# Mutating an antibody Fv against a MazG-like family protein

## Starting design

The starting design is a 225-residue antibody Fv, modelled against a helical face of a MazG-like family protein and a short loop between its helices. Every structure and binding effect here is computed; none is measured.

Target sequence: MEELLQVANLVANKLNSRFEGDPEKLRMLQGLKVQEEAGELAQAIIGALGLNPNKGHSHTWDHVRAEACDTALTALVTLCMLGGDPEWFLTEHLSTIRTKAEGWEATA

Starting Fv: VH: EVQLLESGGGLVQPGGSLRLSCAASGFSLSDYPMNWVRQAPGKGLEWVSSIGKTGSKTYYADSVKGRFTISRDNSKNTLYLQMNSLRAEDTAVYYCAGGESPLTMEVWGQGTTVTVSS VL: DIQMTQSPSSLSASVGDRVTITCRSSQRIGDNVNWYQQKPGKAPKLLIFVASNLQSGVPSRFRGSGSETDFTLTISGLQPEDSATYYCQQSYSFPWTFGGGTKVEIK

Predicted complex (target, then binder):
Amino acid sequence: MEELLQVANLVANKLNSRFEGDPEKLRMLQGLKVQEEAGELAQAIIGALGLNPNKGHSHTWDHVRAEACDTALTALVTLCMLGGDPEWFLTEHLSTIRTKAEGWEATA
Amino acid sequence: EVQLLESGGGLVQPGGSLRLSCAASGFSLSDYPMNWVRQAPGKGLEWVSSIGKTGSKTYYADSVKGRFTISRDNSKNTLYLQMNSLRAEDTAVYYCAGGESPLTMEVWGQGTTVTVSS
Amino acid sequence: DIQMTQSPSSLSASVGDRVTITCRSSQRIGDNVNWYQQKPGKAPKLLIFVASNLQSGVPSRFRGSGSETDFTLTISGLQPEDSATYYCQQSYSFPWTFGGGTKVEIK
């Protein structure tokens, strides 16, 4: 987790330093970038299953893994741009998710 | 009713130690990241330390790092601040505070006074 | 560290007045600002979170606005019970830092 957030922070800092417009607009555009990456993940899955009649098996499951990584990193870049110390926020949020997931077993 | 109650303050000489406690009632402390915030006489608010819900992540102001230790015992519904090597500038009212969001402090205790003087 | 410069340090106003308190951060912090009210001898109370969101149970005469570096707390229709010291606080990055406070007195 530490290295992953370090890379996400590096990307966020570079994007912030290069962007001269409204910072709020950059953060919104970065959120939209998450959707773009999720679309690429979906495309890679379709390609790995051979479900496109014109292209067949256009992708491998390694492409799917790569796009899953890209989608995850892009979402973390968005988190880093929002501030509030992303490691602190993420760690506390993961604790909440773990508690909810453990409760799924309790109600089953 | 939701309450936080600090205790353990007092008069101590420079170089001494105190342990502050913050007892939660009406809610489970295990659901909340927690903070210590202090206020010197006649001065503003100063953040001192934060601790995550499980106790695994802790943060400290530079002025207290290495001397103070934040901890929690969720089974006792209590937050702690161990203060060592106390200095005159640590004299303040100490508040515990926290909330569901890790970025806000929705609930505050009444404060406990620490006085460090010869 | 992020400095929060709060202005004015004190003010005196009449019941019914509109009061404006400003807070400026030393860097861009998005909307990562909270506002607290502290009455003498009491603990702080959260009023506004994430720059403009009113905490539950806080009267609607309190309003937060601003983003990035310039933030404002406005009290419209000042009441006697609003006599207090007000603090802004950034939650953008550790260490959390507070403004120096604004003491509001009723004439």

HC and LC mark the antibody's heavy and light chains, each numbered sequentially rather than by an antibody scheme. Residues without a chain label belong to the target.

The Fv centres on target Trp88, surrounding it with HC Pro33, HC Ser50, HC Tyr59, HC Pro102, LC Phe94 and LC Trp96. LC Asn32 and LC Tyr92 hydrogen-bond to the target backbone between Leu82 and Asp85. Salt bridges join HC Lys57 to Glu87 and LC Glu68 to Arg27. This design is the first reference, the running best against which each round is compared.

## Round 1: HC K53Y

Introduce HC K53Y and predicted binding declines. In CDR-H2, HC Lys53 lies against Glu92 and hydrogen-bonds to both Glu92 and Thr96. The tyrosine variant cannot be placed reliably, so its contacts are unknown. A flexible, positive side chain probably suits this acidic stretch of helix better than a rigid ring. The lysine stays.

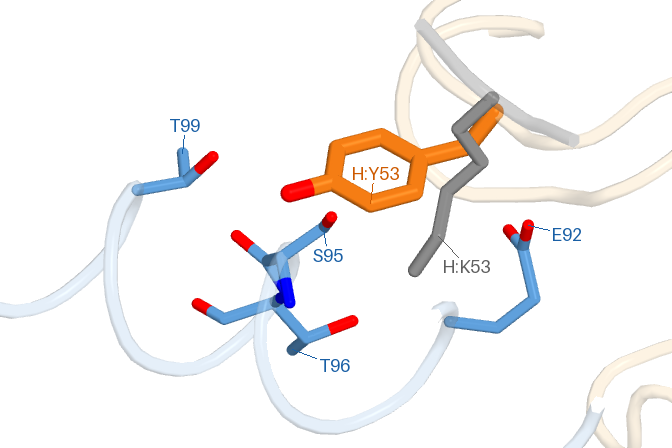
HC K53Y near target Glu92, Ser95, Thr96 and Thr99, with the old side chain gray, the new one orange and target residues blue. Only one of the repeated predictions is pictured each time, with dashes for its possible hydrogen bonds; the discussion ignores those that don't recur across predictions.

## Round 2: LC F94N

For LC F94N, the computed call is weaker binding than the reference. LC Phe94, in CDR-L3, rests against Asp85 and Trp88. No trustworthy pose emerges with asparagine, but a small polar amide is presumably a poor substitute for a ring beside the target's indole. The mutation is dropped.

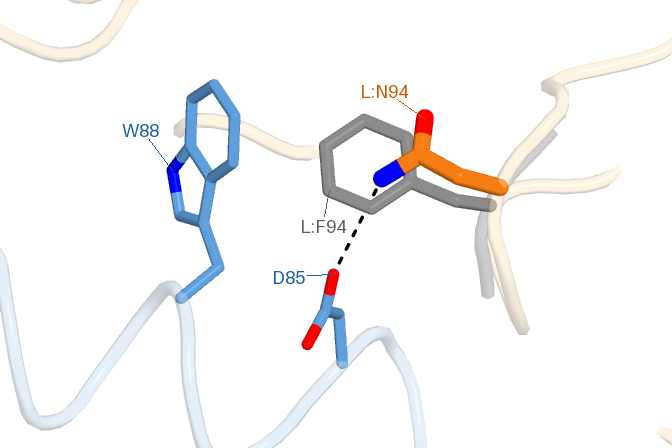
LC F94N beside target Asp85 and Trp88.

## Round 3: LC D31F

With LC D31F, the Fv is expected to bind more tightly. LC Asp31, in CDR-L1, has no persistent target contact, whereas phenylalanine grazes Arg27. Elsewhere, LC Ser91 gains a backbone hydrogen bond with Gly84. The benefit may come from nonpolar surface near Leu82 or from a small change in how the light chain sits. This becomes the reference.

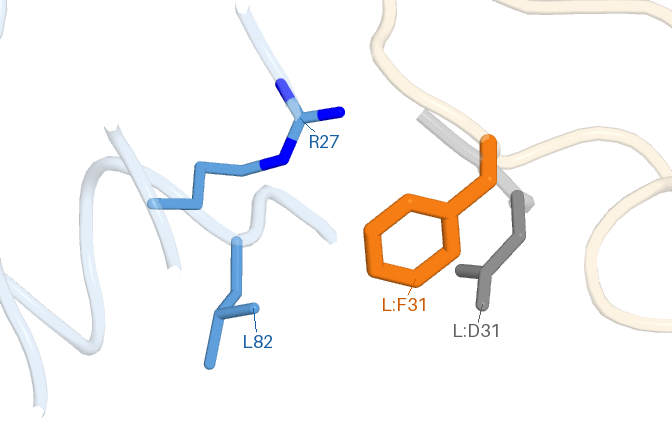
LC D31F with target Arg27 and Leu82.

## Round 4: HC P102T

HC P102T sends predicted affinity sharply down. HC Pro102, in CDR-H3, nestles against Trp88, Phe89 and Glu92, and its backbone hydrogen-bonds to Trp88. The threonine variant has no dependable bound model. Proline likely supplies both a snug nonpolar surface and the loop shape that presents this hydrogen bond, and it is retained.

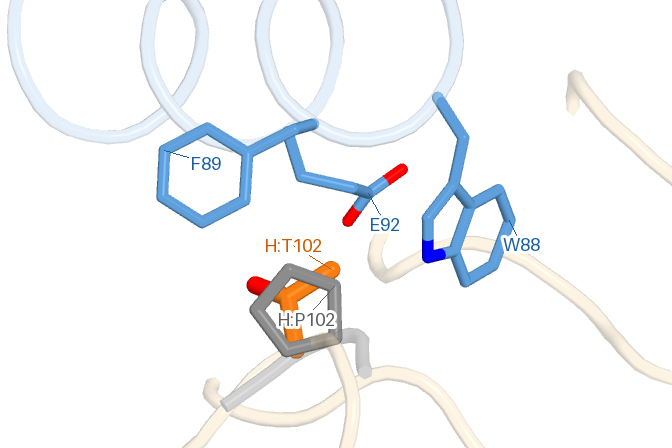
HC P102T among target Trp88, Phe89 and Glu92.

## Round 5: HC K57E + LC W96N

Introducing HC K57E + LC W96N gives a large decline in modelled binding. In the reference, HC Lys57 forms a salt bridge with Glu87 and touches Thr91, while LC Trp96 meets Trp88. Neither replacement can be positioned with confidence. Charge repulsion at Glu87 and lost aromatic contact are both plausible causes, which this pair cannot separate. Both mutations are discarded.

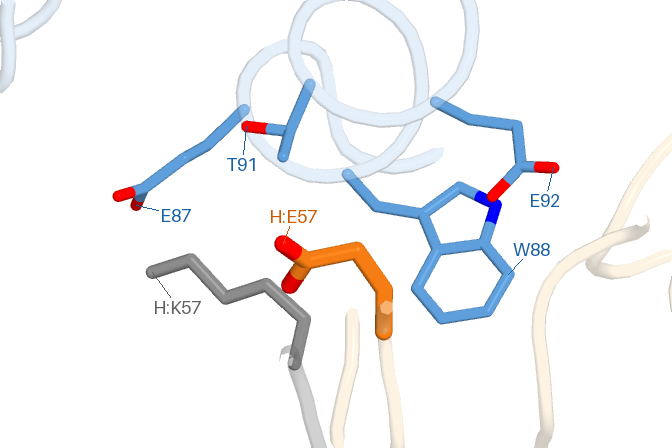
HC K57E near target Glu87, Trp88, Thr91 and Glu92.

## Round 6: LC S91V

The prediction for LC S91V is improved binding relative to the reference. This CDR-L3 position keeps its backbone hydrogen bond with Gly84, and nearby LC Trp96 gains contact with Asp85. Since valine adds no target contact of its own, it may work by supporting the loop from within. It is carried forward.

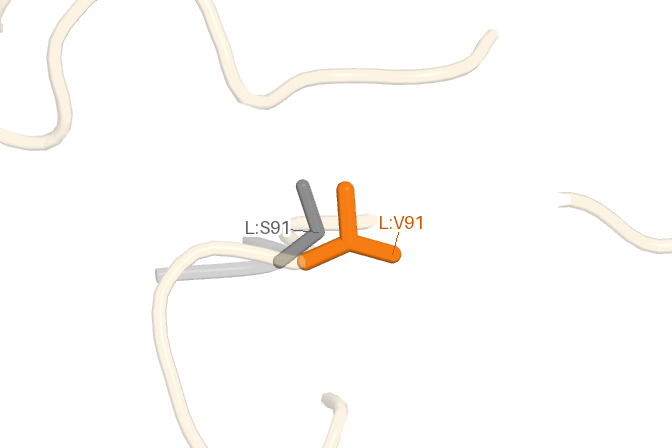
LC S91V, with no target residue close enough to be drawn.

## Round 7: HC Y59F + LC V91I

With HC Y59F + LC V91I, the Fv is expected to bind less tightly. HC Phe59 still meets Trp88, as tyrosine does, but LC Ile91 only brushes Gly84 and loses the backbone hydrogen bond. Asp85 also loses its hydrogen bond with the LC Phe94 backbone and its contact with LC Trp96. A looser hold on the target loop could explain the decline, though neither mutation can be singled out. The reference stands.

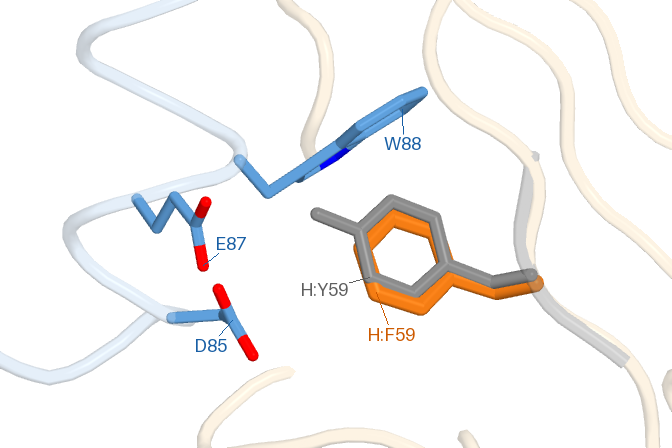
HC Y59F near target Asp85, Glu87 and Trp88.

## Round 8: LC G30A

LC G30A moves predicted affinity up. In CDR-L1, glycine only skims Arg27, while alanine lightly reaches Leu82 as well. Across the interface, HC Lys57 gains close contact with Glu87. The methyl group may fill a little space or steady the loop, although such faint contacts explain little. The alanine joins the reference.

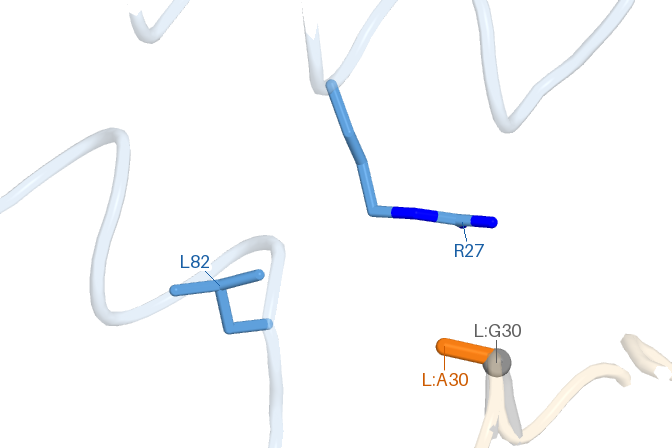
LC G30A beside target Arg27 and Leu82.

## Round 9: LC A30E

Introduce LC A30E and computed binding declines. Glutamate replaces alanine's light touches on Arg27 and Leu82 with closer contact and a salt bridge to Arg27. LC Arg28 gains a hydrogen bond to Asn16 but also comes near the like-charged Arg27. That repulsion, or the cost of stripping water from glutamate, may outweigh the new bonds. Alanine stays.

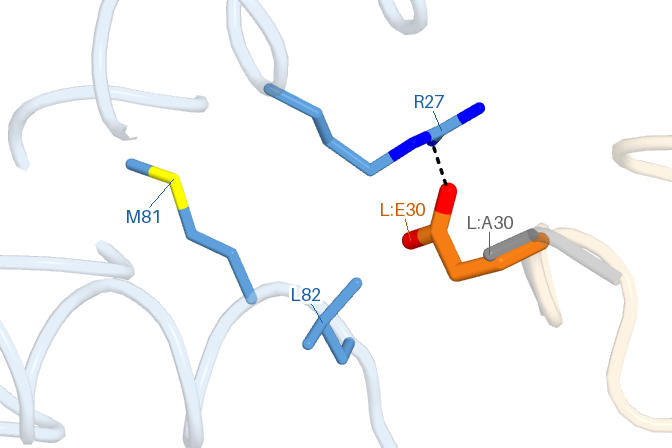
LC A30E with target Arg27, Met81 and Leu82.

## Round 10: LC S93K + LC W96S

For LC S93K + LC W96S, the computed call is much weaker binding. LC Ser93 makes only glancing contact with Asp85, whereas LC Trp96 presses against Asp85 and Trp88. The double mutant yields no reliable pose. Losing the large ring is a plausible cause, but the lysine's effect is not isolated. Neither mutation is kept.

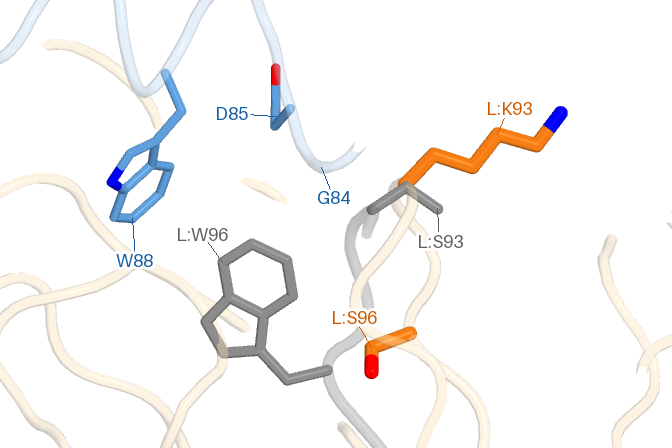
LC S93K + LC W96S near target Gly84, Asp85 and Trp88.

## Round 11: LC W96Y

With LC W96Y, looser binding is expected. Tyrosine preserves contact with Trp88 and hydrogen-bonds to Asp85 and the Gly84 backbone. However, tryptophan's close fit against Asp85 goes, as does the backbone bond between LC Val91 and Gly84. The new polar bonds apparently fail to repay these losses, so tryptophan remains.

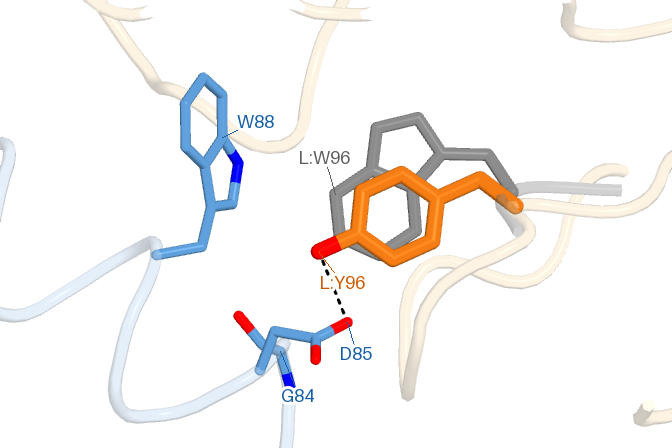
LC W96Y beside target Gly84, Asp85 and Trp88.

## Round 12: HC Y59V + HC G99S

HC Y59V + HC G99S raises predicted affinity. In CDR-H2, valine scarcely reaches Trp88, where tyrosine lies against it. HC Lys57 now leans on Trp88, giving up its packing against Glu87 and Thr91. HC position 99, in CDR-H3, has no lasting target contact as either glycine or serine. Valine may make room for the lysine, or serine may stabilise its loop; the contacts do not settle which matters. Both enter the reference.

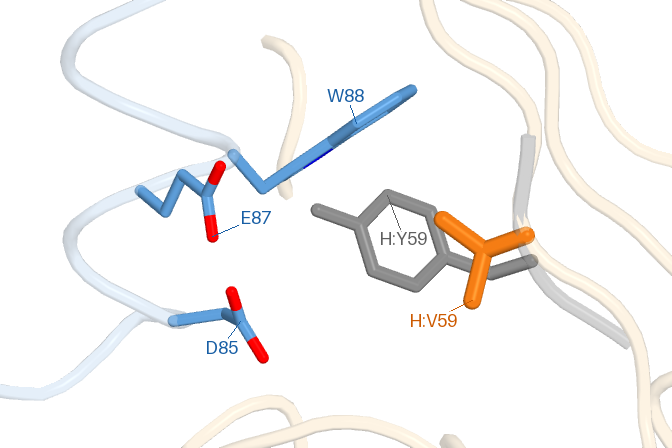
HC Y59V near target Asp85, Glu87 and Trp88.

## Round 13: HC T54S

Introducing HC T54S gives no appreciable shift in predicted binding. Both threonine and serine just graze Ser95, suggesting that the methyl group contributes little at this edge of CDR-H2. The reference keeps threonine.

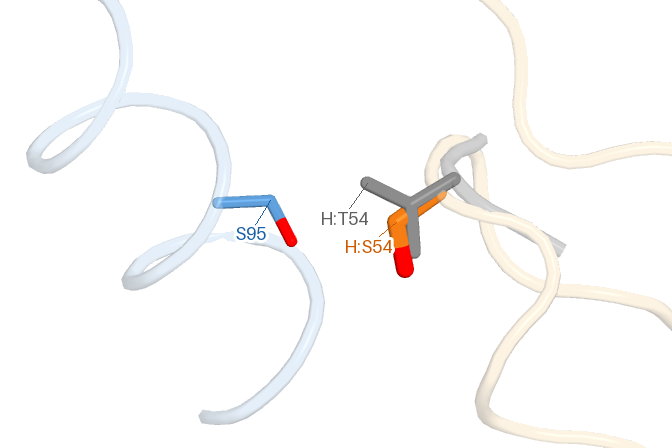
HC T54S beside target Ser95.

## Round 14: HC L103Y

The prediction for HC L103Y is greatly weakened binding. In CDR-H3, leucine fits against Gly84 and Phe89. Tyrosine keeps those contacts, reaches Trp88 and hydrogen-bonds to the Gly84 backbone. Meanwhile, HC Lys53 loses contact with Ser95, HC Pro102 with Glu92, and LC Val91 loses its backbone bond to Gly84. The larger ring seems to gain its contacts by unseating other residues, and it is rejected.

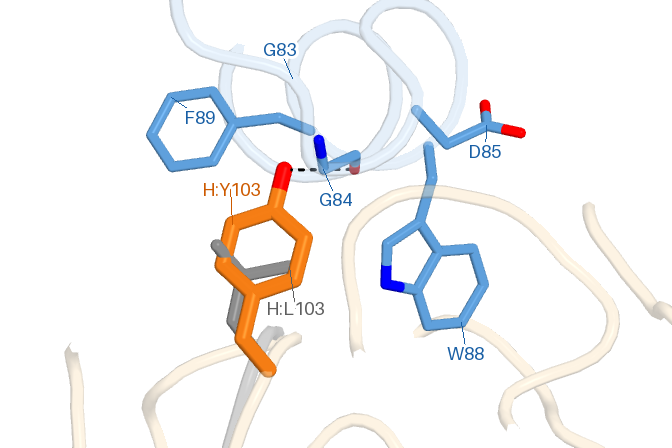
HC L103Y among target Gly83, Gly84, Asp85, Trp88 and Phe89.

## Round 15: LC W96K

With LC W96K, the Fv is expected to bind far less tightly. Tryptophan covers Asp85 and Trp88, while the lysine variant has no credible pose. Although lysine could in principle pair with Asp85, the milder penalty for tyrosine suggests that a broad aromatic face matters more here. The reference is unchanged.

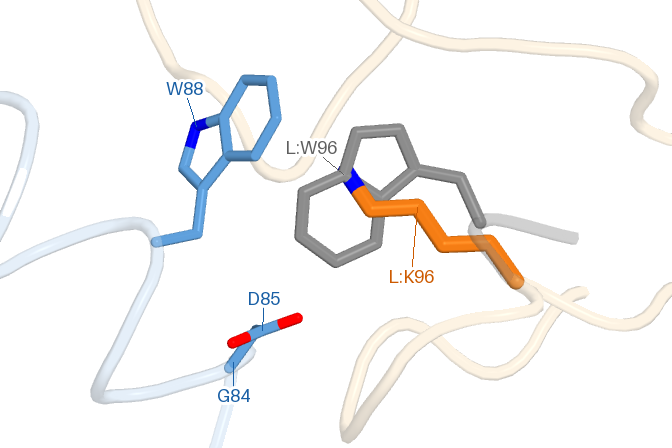
LC W96K near target Gly84, Asp85 and Trp88.

## Round 16: LC V91I

LC V91I leaves predicted affinity about level. Isoleucine preserves valine's backbone hydrogen bond with Gly84, so either branched side chain appears acceptable. This hints that the decline in round 7 involves HC Y59F or the combination, although the reference has changed since then. Valine is retained.

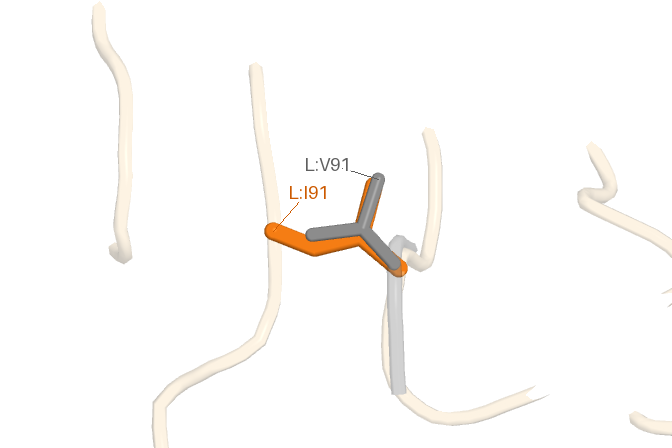
LC V91I, with no target residue near enough to appear.

## The resulting design

The best design comes from round 12 and carries HC Y59V + HC G99S + LC G30A + LC D31F + LC S91V. Its predicted binding is far better than that of the starting Fv, with moderate confidence in the modelled interface. In this model, LC Phe31 rests on Leu82, and HC Lys57 contacts Trp88 while keeping its salt bridge to Glu87.

Final Fv: VH: EVQLLESGGGLVQPGGSLRLSCAASGFSLSDYPMNWVRQAPGKGLEWVSSIGKTGSKTVYADSVKGRFTISRDNSKNTLYLQMNSLRAEDTAVYYCAGSESPLTMEVWGQGTTVTVSS VL: DIQMTQSPSSLSASVGDRVTITCRSSQRIAFNVNWYQQKPGKAPKLLIFVASNLQSGVPSRFRGSGSETDFTLTISGLQPEDSATYYCQQVYSFPWTFGGGTKVEIK

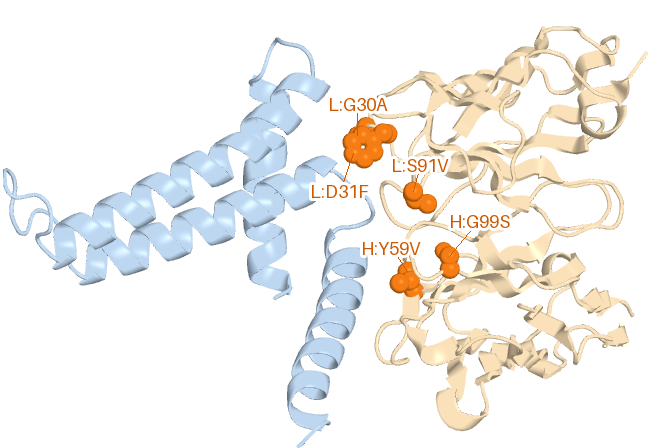
The whole final complex, with the target pale blue, the binder pale orange and side chains that differ from the start as orange spheres.

## What this target wants from a binder

The predictions favor a closely fitted, largely nonpolar surface around Trp88 and Phe89: phenylalanine at LC 94, tryptophan at LC 96, proline at HC 102 and leucine at HC 103. Lysines at HC 53 and HC 57 complement Glu92 and Glu87, although the latter lysine is never tested alone.

They also favor backbone hydrogen bonds from CDR-L3 to Gly84 and Asp85, with valine or isoleucine at LC 91. Near Leu82, alanine at LC 30 and phenylalanine at LC 31 are preferred. HC 59 need not be aromatic, at least alongside HC Ser99, and HC 54 accepts serine or threonine.

The predictions argue against small polar or charged replacements for the CDR-L3 aromatics at LC 94 and LC 96, tyrosine at HC 53 or HC 103, and glutamate at LC 30. In these models, a new hydrogen bond or salt bridge does not pay when it comes with like charges close together or a lost backbone bond to Gly84.